Side-chain chemistry in a minibinder designed against a putative phage tail assembly chaperone

A helical surface that mixes greasy and polar groups poses a chemical problem: a binder must cover the hydrocarbon without stranding charges or hydrogen-bonding partners away from water. Such a site, rich in tyrosine, leucine and methionine but also bearing charged residues, was presented by a putative phage tail assembly chaperone from Victivallis, possibly a single domain of it. All structures and outcomes described here were computed, and none was tested by experiment.

Target sequence: MDNHKEITLIAGDKELKFNVGISEYNRYLDEMTMTDKVVPAENFLRRTLADKAQKPLLDELCNAGLTLELAGSVIQEFRPQVTITVKK

Starting 77-residue minibinder: SPPPATPEEVERARAFVGLSPNLAEMVEEIRRRARAGEDPERLIRDDLIFMAFLRAHFPGLPDEQIVAALVAYLREQ

Here is the predicted structure of the unmutated complex.
Amino acid sequence: MDNHKEITLIAGDKELKFNVGISEYNRYLDEMTMTDKVVPAENFLRRTLADKAQKPLLDELCNAGLTLELAGSVIQEFRPQVTITVKK
Amino acid sequence: SPPPATPEEVERARAFVGLSPNLAEMVEEIRRRARAGEDPERLIRDDLIFMAFLRAHFPGLPDEQIVAALVAYLREQ
């Protein structure tokens, strides 16, 4: 089962919550490239936004140029539940 | 300057790269640009999203040490 972690960000005096599971994390990994960063980040934030009524607030923050900062903050707070160890 | 990456940190960088073929391709692009004269530490550190994924994979390690581990891995290839 894909367990979700709720991640809360404070943007100014507003609170946004994101529900992130391993499937959303992996999808972002698969969309990310060295050159196309903004669209995958927007997709990730929209997919994981916990309260869809906050979509206008999210859009406002993204239009203010904070898309990558928001997505990066959510990602770095999400930690995969599986530790990968490679022997050889 | 940060301490040299430990073997455990380099192994964890290898595990990170192995999470996705997309990550492996991004690391190969960094290697390609380093051969063309760009600084691989800067390429990694300046990529806000790539660093965010790295921080998630290396909890509690400072950015400088994470970057050193990935660069050490990259140079071993």
């Amino acid at each position: 089962m894909d367990n979700h972690k709720e991640i809360t960000l404070i943007a100014g005096d507003k609170e946004l919550k994101f529900n992130v599971g391993i499937s959303e994390y992996n999808r972002y990994l698969d969309e990310m490239t060295m050159t196309d960063k903004v669209v995958p980040a927007e997709n990730f934030l929209r997919r994981t936004l916990a309260d869809k009524a906050q979509k206008p607030l999210l859009d406002e923050l993204c239009n203010a140029g904070l898309t990558l900062e928001l997505a990066g903050s959510v990602i770095q707070e999400f930690r995969p539940q599986v530790t990968i160890t490679v022997k050889k | 300057s940060p301490p040299p990456a430990t073997p455990e940190e380099v192994e964890r960088a290898r595990a990170f790269v192995g999470l996705s073929p997309n990550l492996a391709e991004m690391v190969e692009e960094i290697r390609r640009r380093a051969r063309a004269g760009e600084d691989p530490e800067r390429l990694i550190r300046d990529d806000l999203i790539f660093m965010a994924f790295l921080r998630a994979h290396f909890p509690g390690l400072p950015d400088e040490q994470i970057v050193a581990a990935l660069v050490a891995y990259l140079r071993e290839q």

The binder initially engaged the target mainly through its second and fourth helices. From the second, Met26, Glu29 and Ile30 met the target loop containing Met34. From the fourth, Phe53 lay against target Tyr25, Tyr28, Leu29, Met32 and Ile75, while nearby Asp47 formed a salt bridge with target Lys37. Each candidate carried several binder mutations and was compared with the incumbent, the best design up to that point.

The predicted change in binding for Leu19 to Glu, Leu23 to Phe and Ala52 to Ser was a decrease. Phe23 added target Met32 to its contact with Leu29, but position 19 lost target Ile84, and Ser52 kept target Gly72 while losing Ile75. Placing polar groups at two hydrophobic contacts may have outweighed the gain.

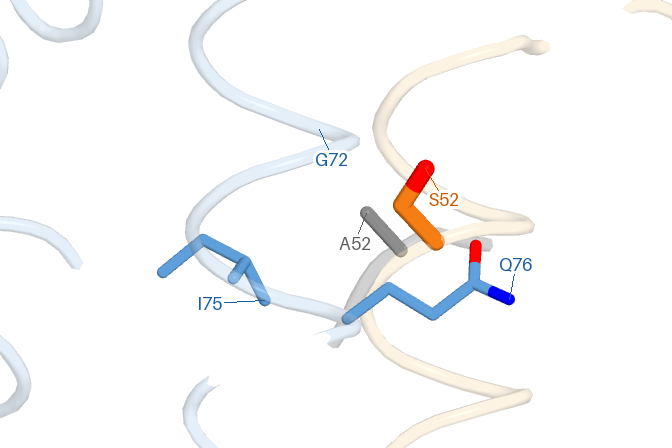
Binder Ala52 to Ser beside target Gly72, Ile75 and Gln76, with the old side chain gray, the new one orange and target residues blue. Each close-up shows one of several predicted models, with close polar atoms joined by dashes; the description keeps to bonds found in a majority of the models.

For Ala15 to Leu, Leu23 to Met and Phe53 to Met, the model expected binding to fall. Leu15 reached target Ile84 and Met23 stayed on target Leu29, but Met53 lost target Tyr25. A flexible thioether probably covered this patch less fully than a ring.

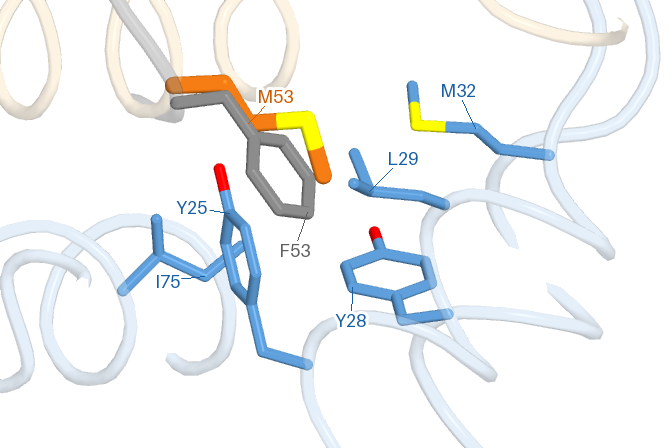
Binder Phe53 to Met among target Tyr25, Tyr28, Leu29, Met32 and Ile75.

Arg14 to Lys, Phe53 to Leu and Arg55 to Ala were expected to lower affinity greatly. No reliable complex emerged, so new contacts could not be read. Arg14 had made no stable contact, but the other mutations removed the central ring and the side chain that had hydrogen-bonded to target Gln76.

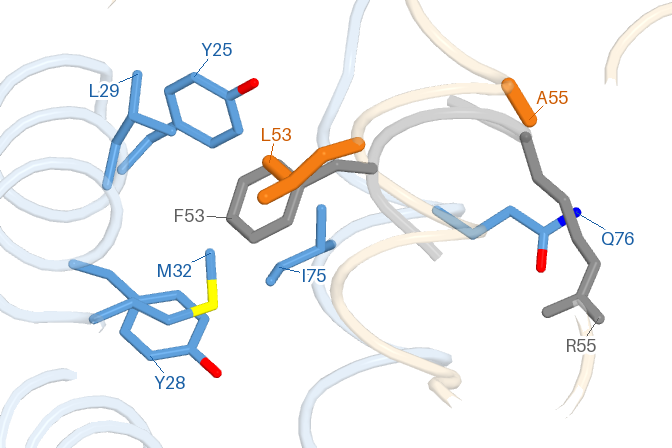
Binder Phe53 to Leu and Arg55 to Ala, with target Tyr25, Tyr28, Leu29, Met32, Ile75 and Gln76.

Following Leu19 to Phe, Ile49 to Ser and Ala52 to Lys, the modelled complex was far less stable. Its geometry was uncertain. Leu19 had touched target Ile84, and Ile49 had covered target Tyr28, Met32, Leu68 and Ala71. Serine offered little to replace that coverage, and a long, charged lysine may have fitted poorly against target Gly72.

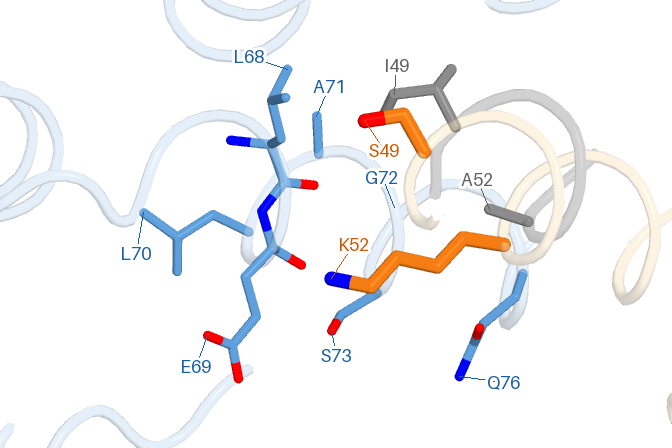
Binder Ile49 to Ser and Ala52 to Lys, superimposed on the incumbent's pose near target Leu68, Ala71, Gly72 and Gln76.

The net result of Glu11 to Thr, Arg12 to His and Pro59 to Gln was essentially unchanged predicted binding. Positions 11 and 12 remained off the interface, and Gln59 only grazed target Arg79 and Pro80, much as proline had grazed Arg79. The incumbent was retained.

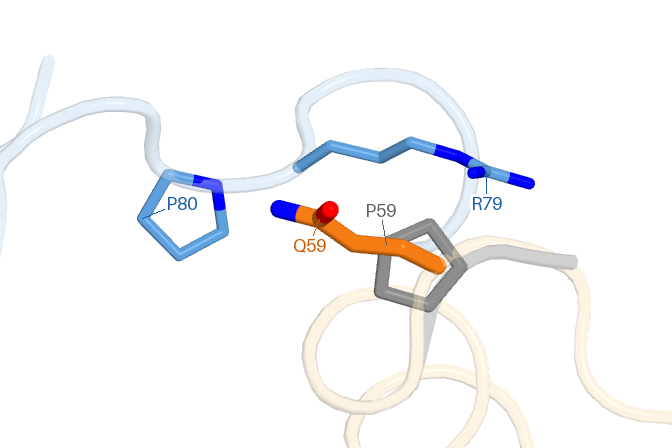
Binder Pro59 to Gln near target Arg79 and Pro80.

The computed effect of Val10 to Ile, Ile30 to Val and Ile49 to Val was unfavorable for binding. Position 10 stayed clear of the target and Val30 still met target Met34. Val49, one carbon shorter, lost target Ala71, and binder Asn22 lost its hydrogen bond to the target Met32 backbone. Either loss could have contributed.

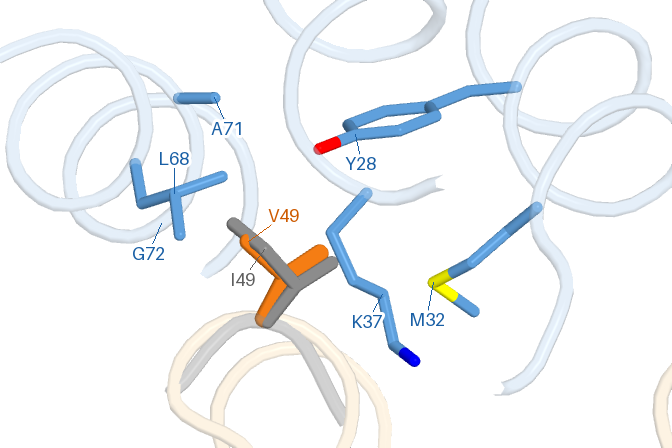
Binder Ile49 to Val near target Tyr28, Met32, Leu68 and Ala71.

Predicted binding decreased with Glu11 to Ser, Arg33 to Lys and Phe53 to Tyr. Neither Ser11 nor Lys33 engaged the target steadily. Tyr53 preserved the ring's contacts and added a hydrogen bond to the target Tyr25 backbone, but binder Met26 lost target Thr33, Ile30 lost Met34, and Ser20 lost its hydrogen bond to Asp30. Accommodating the hydroxyl may have displaced the second helix.

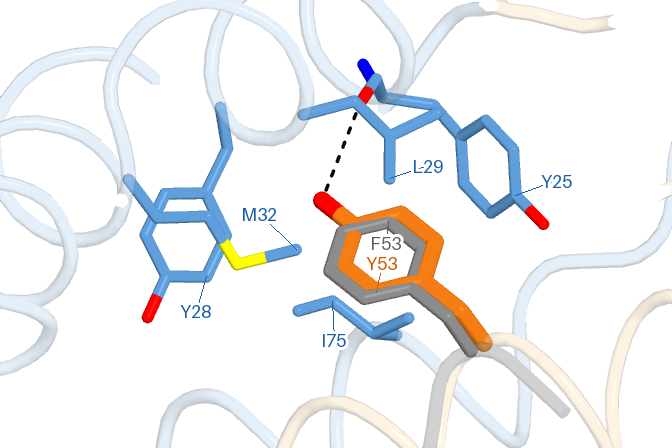
Binder Phe53 to Tyr among target Tyr25, Tyr28, Leu29, Met32 and Ile75.

For Leu23 to Lys, Arg55 to Lys and Pro59 to Gly, the model expected binding to rise. Leu23 had simply rested on target Leu29, whereas Lys23 lay along Leu29 and Met32 and hydrogen-bonded to the backbone of both. Lysine plausibly suited this helix end because its hydrocarbon stem could cover side chains while its amine reached exposed carbonyls. Binder Phe16 also gained target Leu29. The improvement came although Lys55 no longer hydrogen-bonded to target Gln76, Gly59 made no stable contact, and binder Ser20 and Asn22 each gave up a hydrogen bond. This candidate became the incumbent.

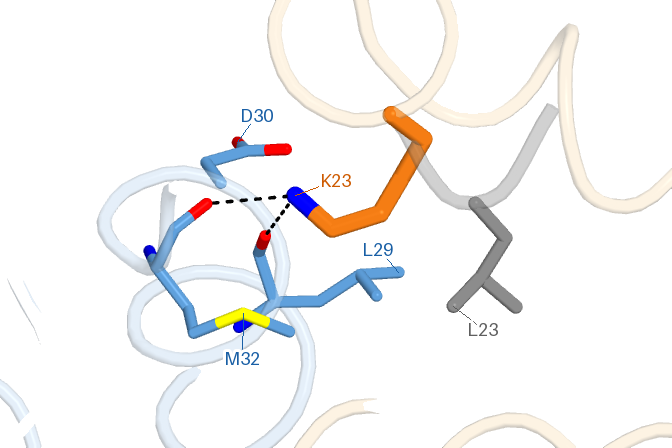
Binder Leu23 to Lys beside target Leu29, Asp30 and Met32.

Phe53 to Tyr, His57 to Gln and Phe58 to Ile were expected to reduce affinity sharply. The binder could not be placed with confidence. His57 had only brushed target Arg79 and Phe58 had no steady partner, so the added hydroxyl at position 53, or disturbed packing within the binder, might have been responsible.

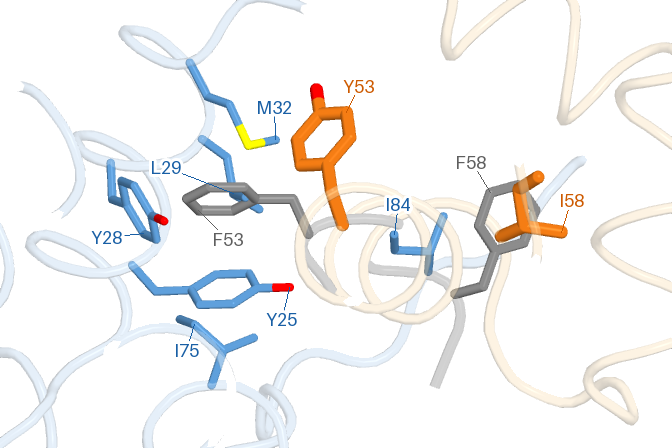
Binder Phe53 to Tyr and Phe58 to Ile, with target Tyr25, Tyr28, Leu29, Met32, Ile75 and Ile84.

After Glu8 to Ile and Phe53 to Leu, the modelled complex was much less stable. No dependable arrangement was found. Because Glu8 lay outside the interface, the likelier cause was that leucine, although hydrophobic, lacked the broad, flat face that phenylalanine had presented to the target tyrosines.

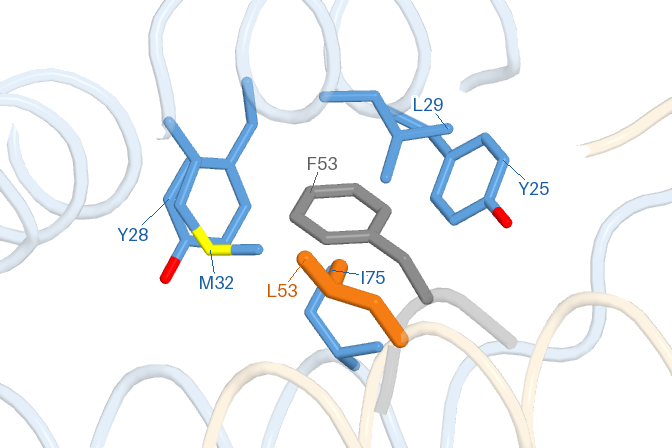
Binder Phe53 to Leu among target Tyr25, Tyr28, Leu29, Met32 and Ile75.

Glu8 to Arg and Glu29 to Lys resulted in far poorer predicted binding. The binding mode was unresolved. Only Glu29 had touched the target, at the uncharged Met34, so the contacts did not explain the loss. The two charge reversals may have upset the binder's electrostatics, and Glu8 could not be assumed irrelevant.

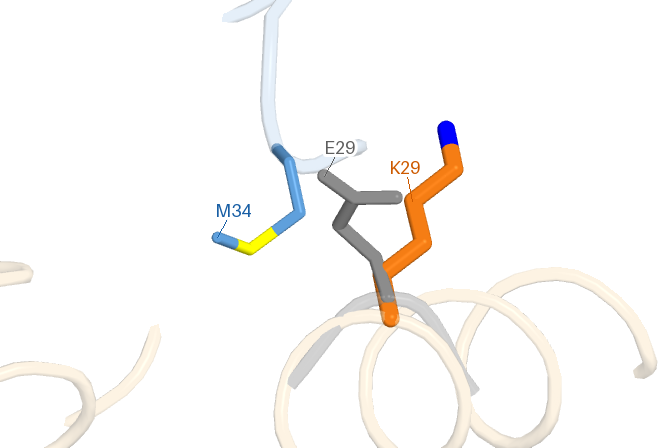
Binder Glu29 to Lys beside target Met34.

The computed effect of Arg32 to Glu, Ile49 to Thr and Ala52 to Val was favorable for binding. Position 32 remained away from the target. Thr49 gave up target Tyr28, Leu68 and Ala71, kept Met32 and gained Lys37, while Val52 kept target Gly72 and Ile75 but left Gln76. Valine may have filled the hollow over the glycine more snugly, and threonine may have suited the border between methionine and lysine, though neither was tested alone. All three mutations were carried forward.

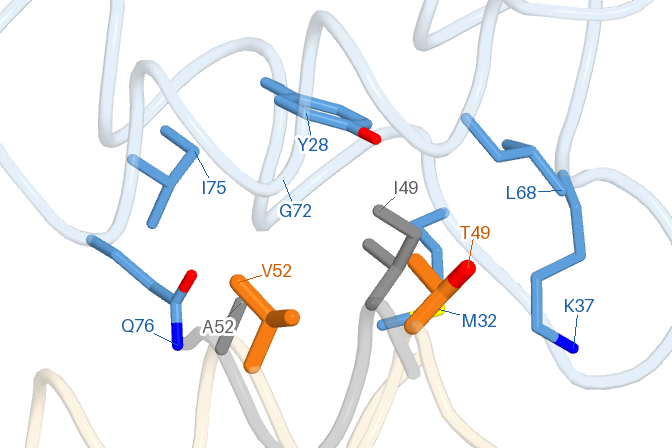
Binder Ile49 to Thr and Ala52 to Val near target Tyr28, Met32, Lys37, Leu68, Gly72 and Ile75.

The predicted change in binding for Val27 to Ala and Phe50 to Tyr was an increase. Position 27 touched the target steadily in neither form, and Tyr50 skimmed target Met32 just as phenylalanine had. The contacts offered no explanation, but this candidate became the incumbent.

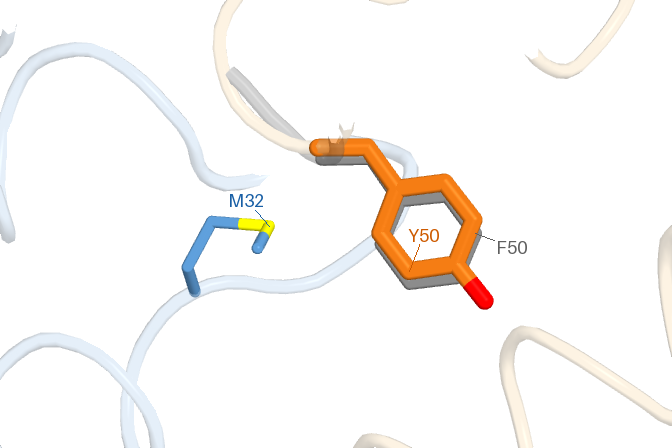
Binder Phe50 to Tyr near target Met32.

For Arg33 to Phe, Phe53 to Leu and Lys55 to Glu, the model expected binding to fall steeply. It produced no trustworthy complex. Arg33 and Lys55 had been marginal contacts with target Met34 and Gln76, respectively, which again cast suspicion on the loss of the ring.

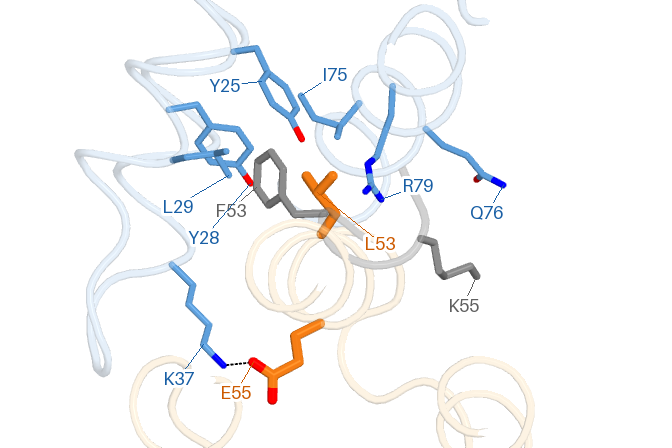
Binder Phe53 to Leu and Lys55 to Glu, with target Tyr25, Tyr28, Leu29, Ile75 and Gln76.

Leu19 to Gln and Lys23 to Trp were expected to weaken affinity severely. The binder's position was indeterminate. Both original residues had covered target Leu29. Glutamine made that cover more polar, and a bulky indole probably could not reproduce lysine's two backbone hydrogen bonds.

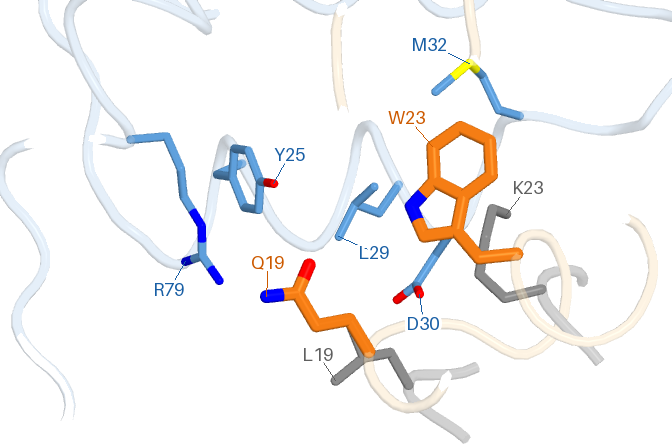
Binder Lys23 to Trp and Leu19 to Gln near target Tyr25, Leu29, Asp30 and Met32.

Following Ser20 to Thr, Asn22 to Asp and Ala56 to Tyr, the modelled complex was far less stable. No convincing orientation remained. Ser20 had rested on target Asp30 and Asn22 had hydrogen-bonded to its backbone, so aspartate would have exchanged an amide donor for a charge repelled by that residue. Tyrosine may also have crowded target Tyr25, Ile75 and Pro80, which Ala56 had lightly touched.

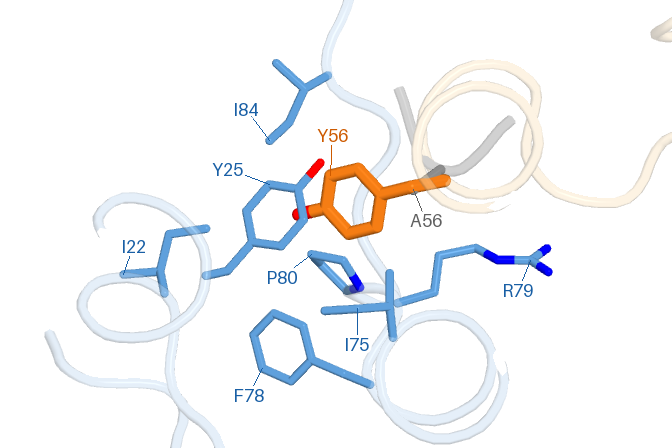
Binder Ala56 to Tyr near target Tyr25, Ile75, Arg79 and Pro80.

The outcome of Phe53 to Leu, Lys55 to Asn and His57 to Lys was much poorer predicted binding. The complex was again ill defined. Positions 55 and 57 had contributed little contact, and leucine at position 53 had now accompanied a large loss with each different set of companion mutations.

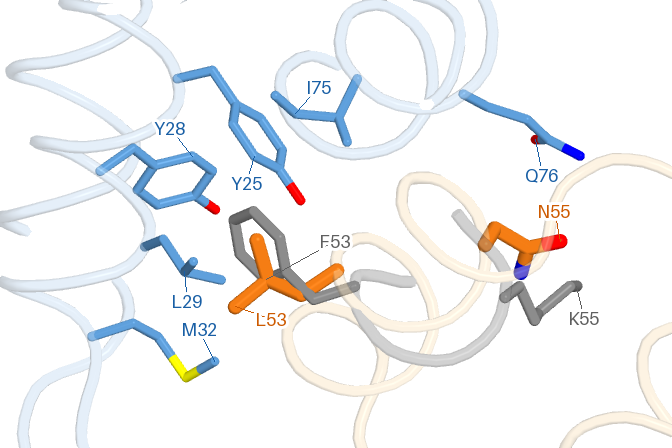
Binder Phe53 to Leu and Lys55 to Asn, with target Tyr25, Tyr28, Leu29, Met32, Ile75 and Gln76.

The computed effect of Thr49 to Glu, Tyr50 to Ile and Phe53 to Arg was strongly unfavorable for binding. No credible interface was obtained. Glu49 might have paired with target Lys37, but it and Arg53 would have brought charges to the hydrophobic surface around target Met32, while Ile50 removed a neighboring ring.

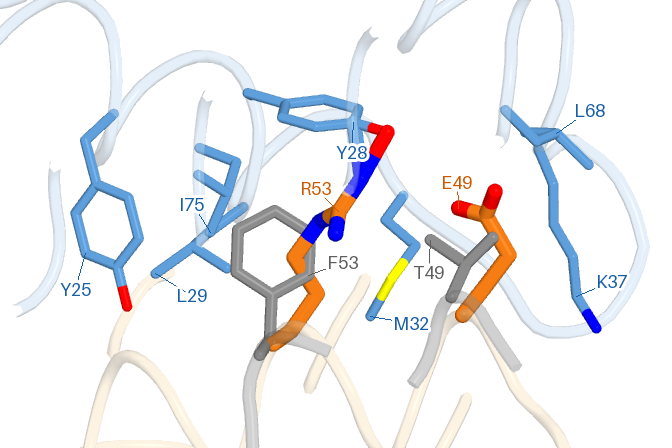
Binder Thr49 to Glu and Phe53 to Arg near target Tyr25, Tyr28, Leu29, Met32, Lys37 and Ile75.

The best design overall combined Leu23 to Lys, Val27 to Ala, Arg32 to Glu, Ile49 to Thr, Phe50 to Tyr, Ala52 to Val, Arg55 to Lys and Pro59 to Gly. Its interface was modelled with confidence, and it was predicted to bind far better than the starting design.

Final sequence: SPPPATPEEVERARAFVGLSPNKAEMAEEIRERARAGEDPERLIRDDLTYMVFLKAHFGGLPDEQIVAALVAYLREQ

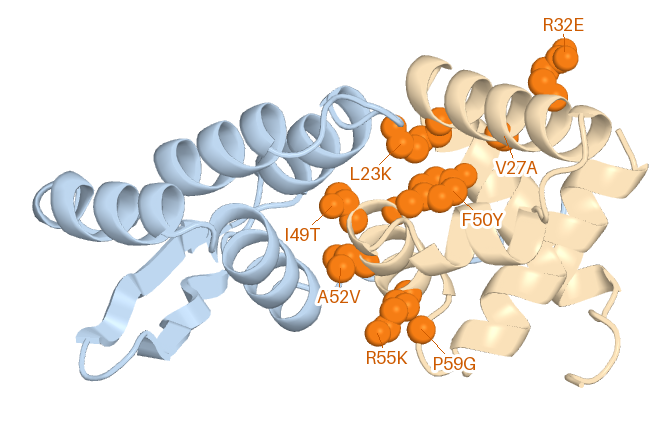
The final complex, with the target pale blue, the binder pale orange and side chains that differ from the start shown as orange spheres.

Taken together, the predictions favored phenylalanine at binder position 53, against target Tyr25, Tyr28, Leu29, Met32 and Ile75. Every candidate that replaced it fared worse, although always with other mutations present. Beside it they favored a compact hydrophobic Val52 over target Gly72, and a small, branched Thr49 between target Met32 and Lys37, with Asp47 supplying the salt bridge. The target backbone from Leu29 to Met32 was best served by the hydrogen-bond donors Lys23 and Asn22, while Phe16 and Leu19 covered target Leu29, and Met26, Glu29 and Ile30 met target Met34. With the caveat that no mutation was isolated, the predictions argued against leucine or charge at position 53, polar residues at 19 and 52, aromatic bulk at 23 and 56, an acid at 22, and reversing the charges at 8 and 29 together.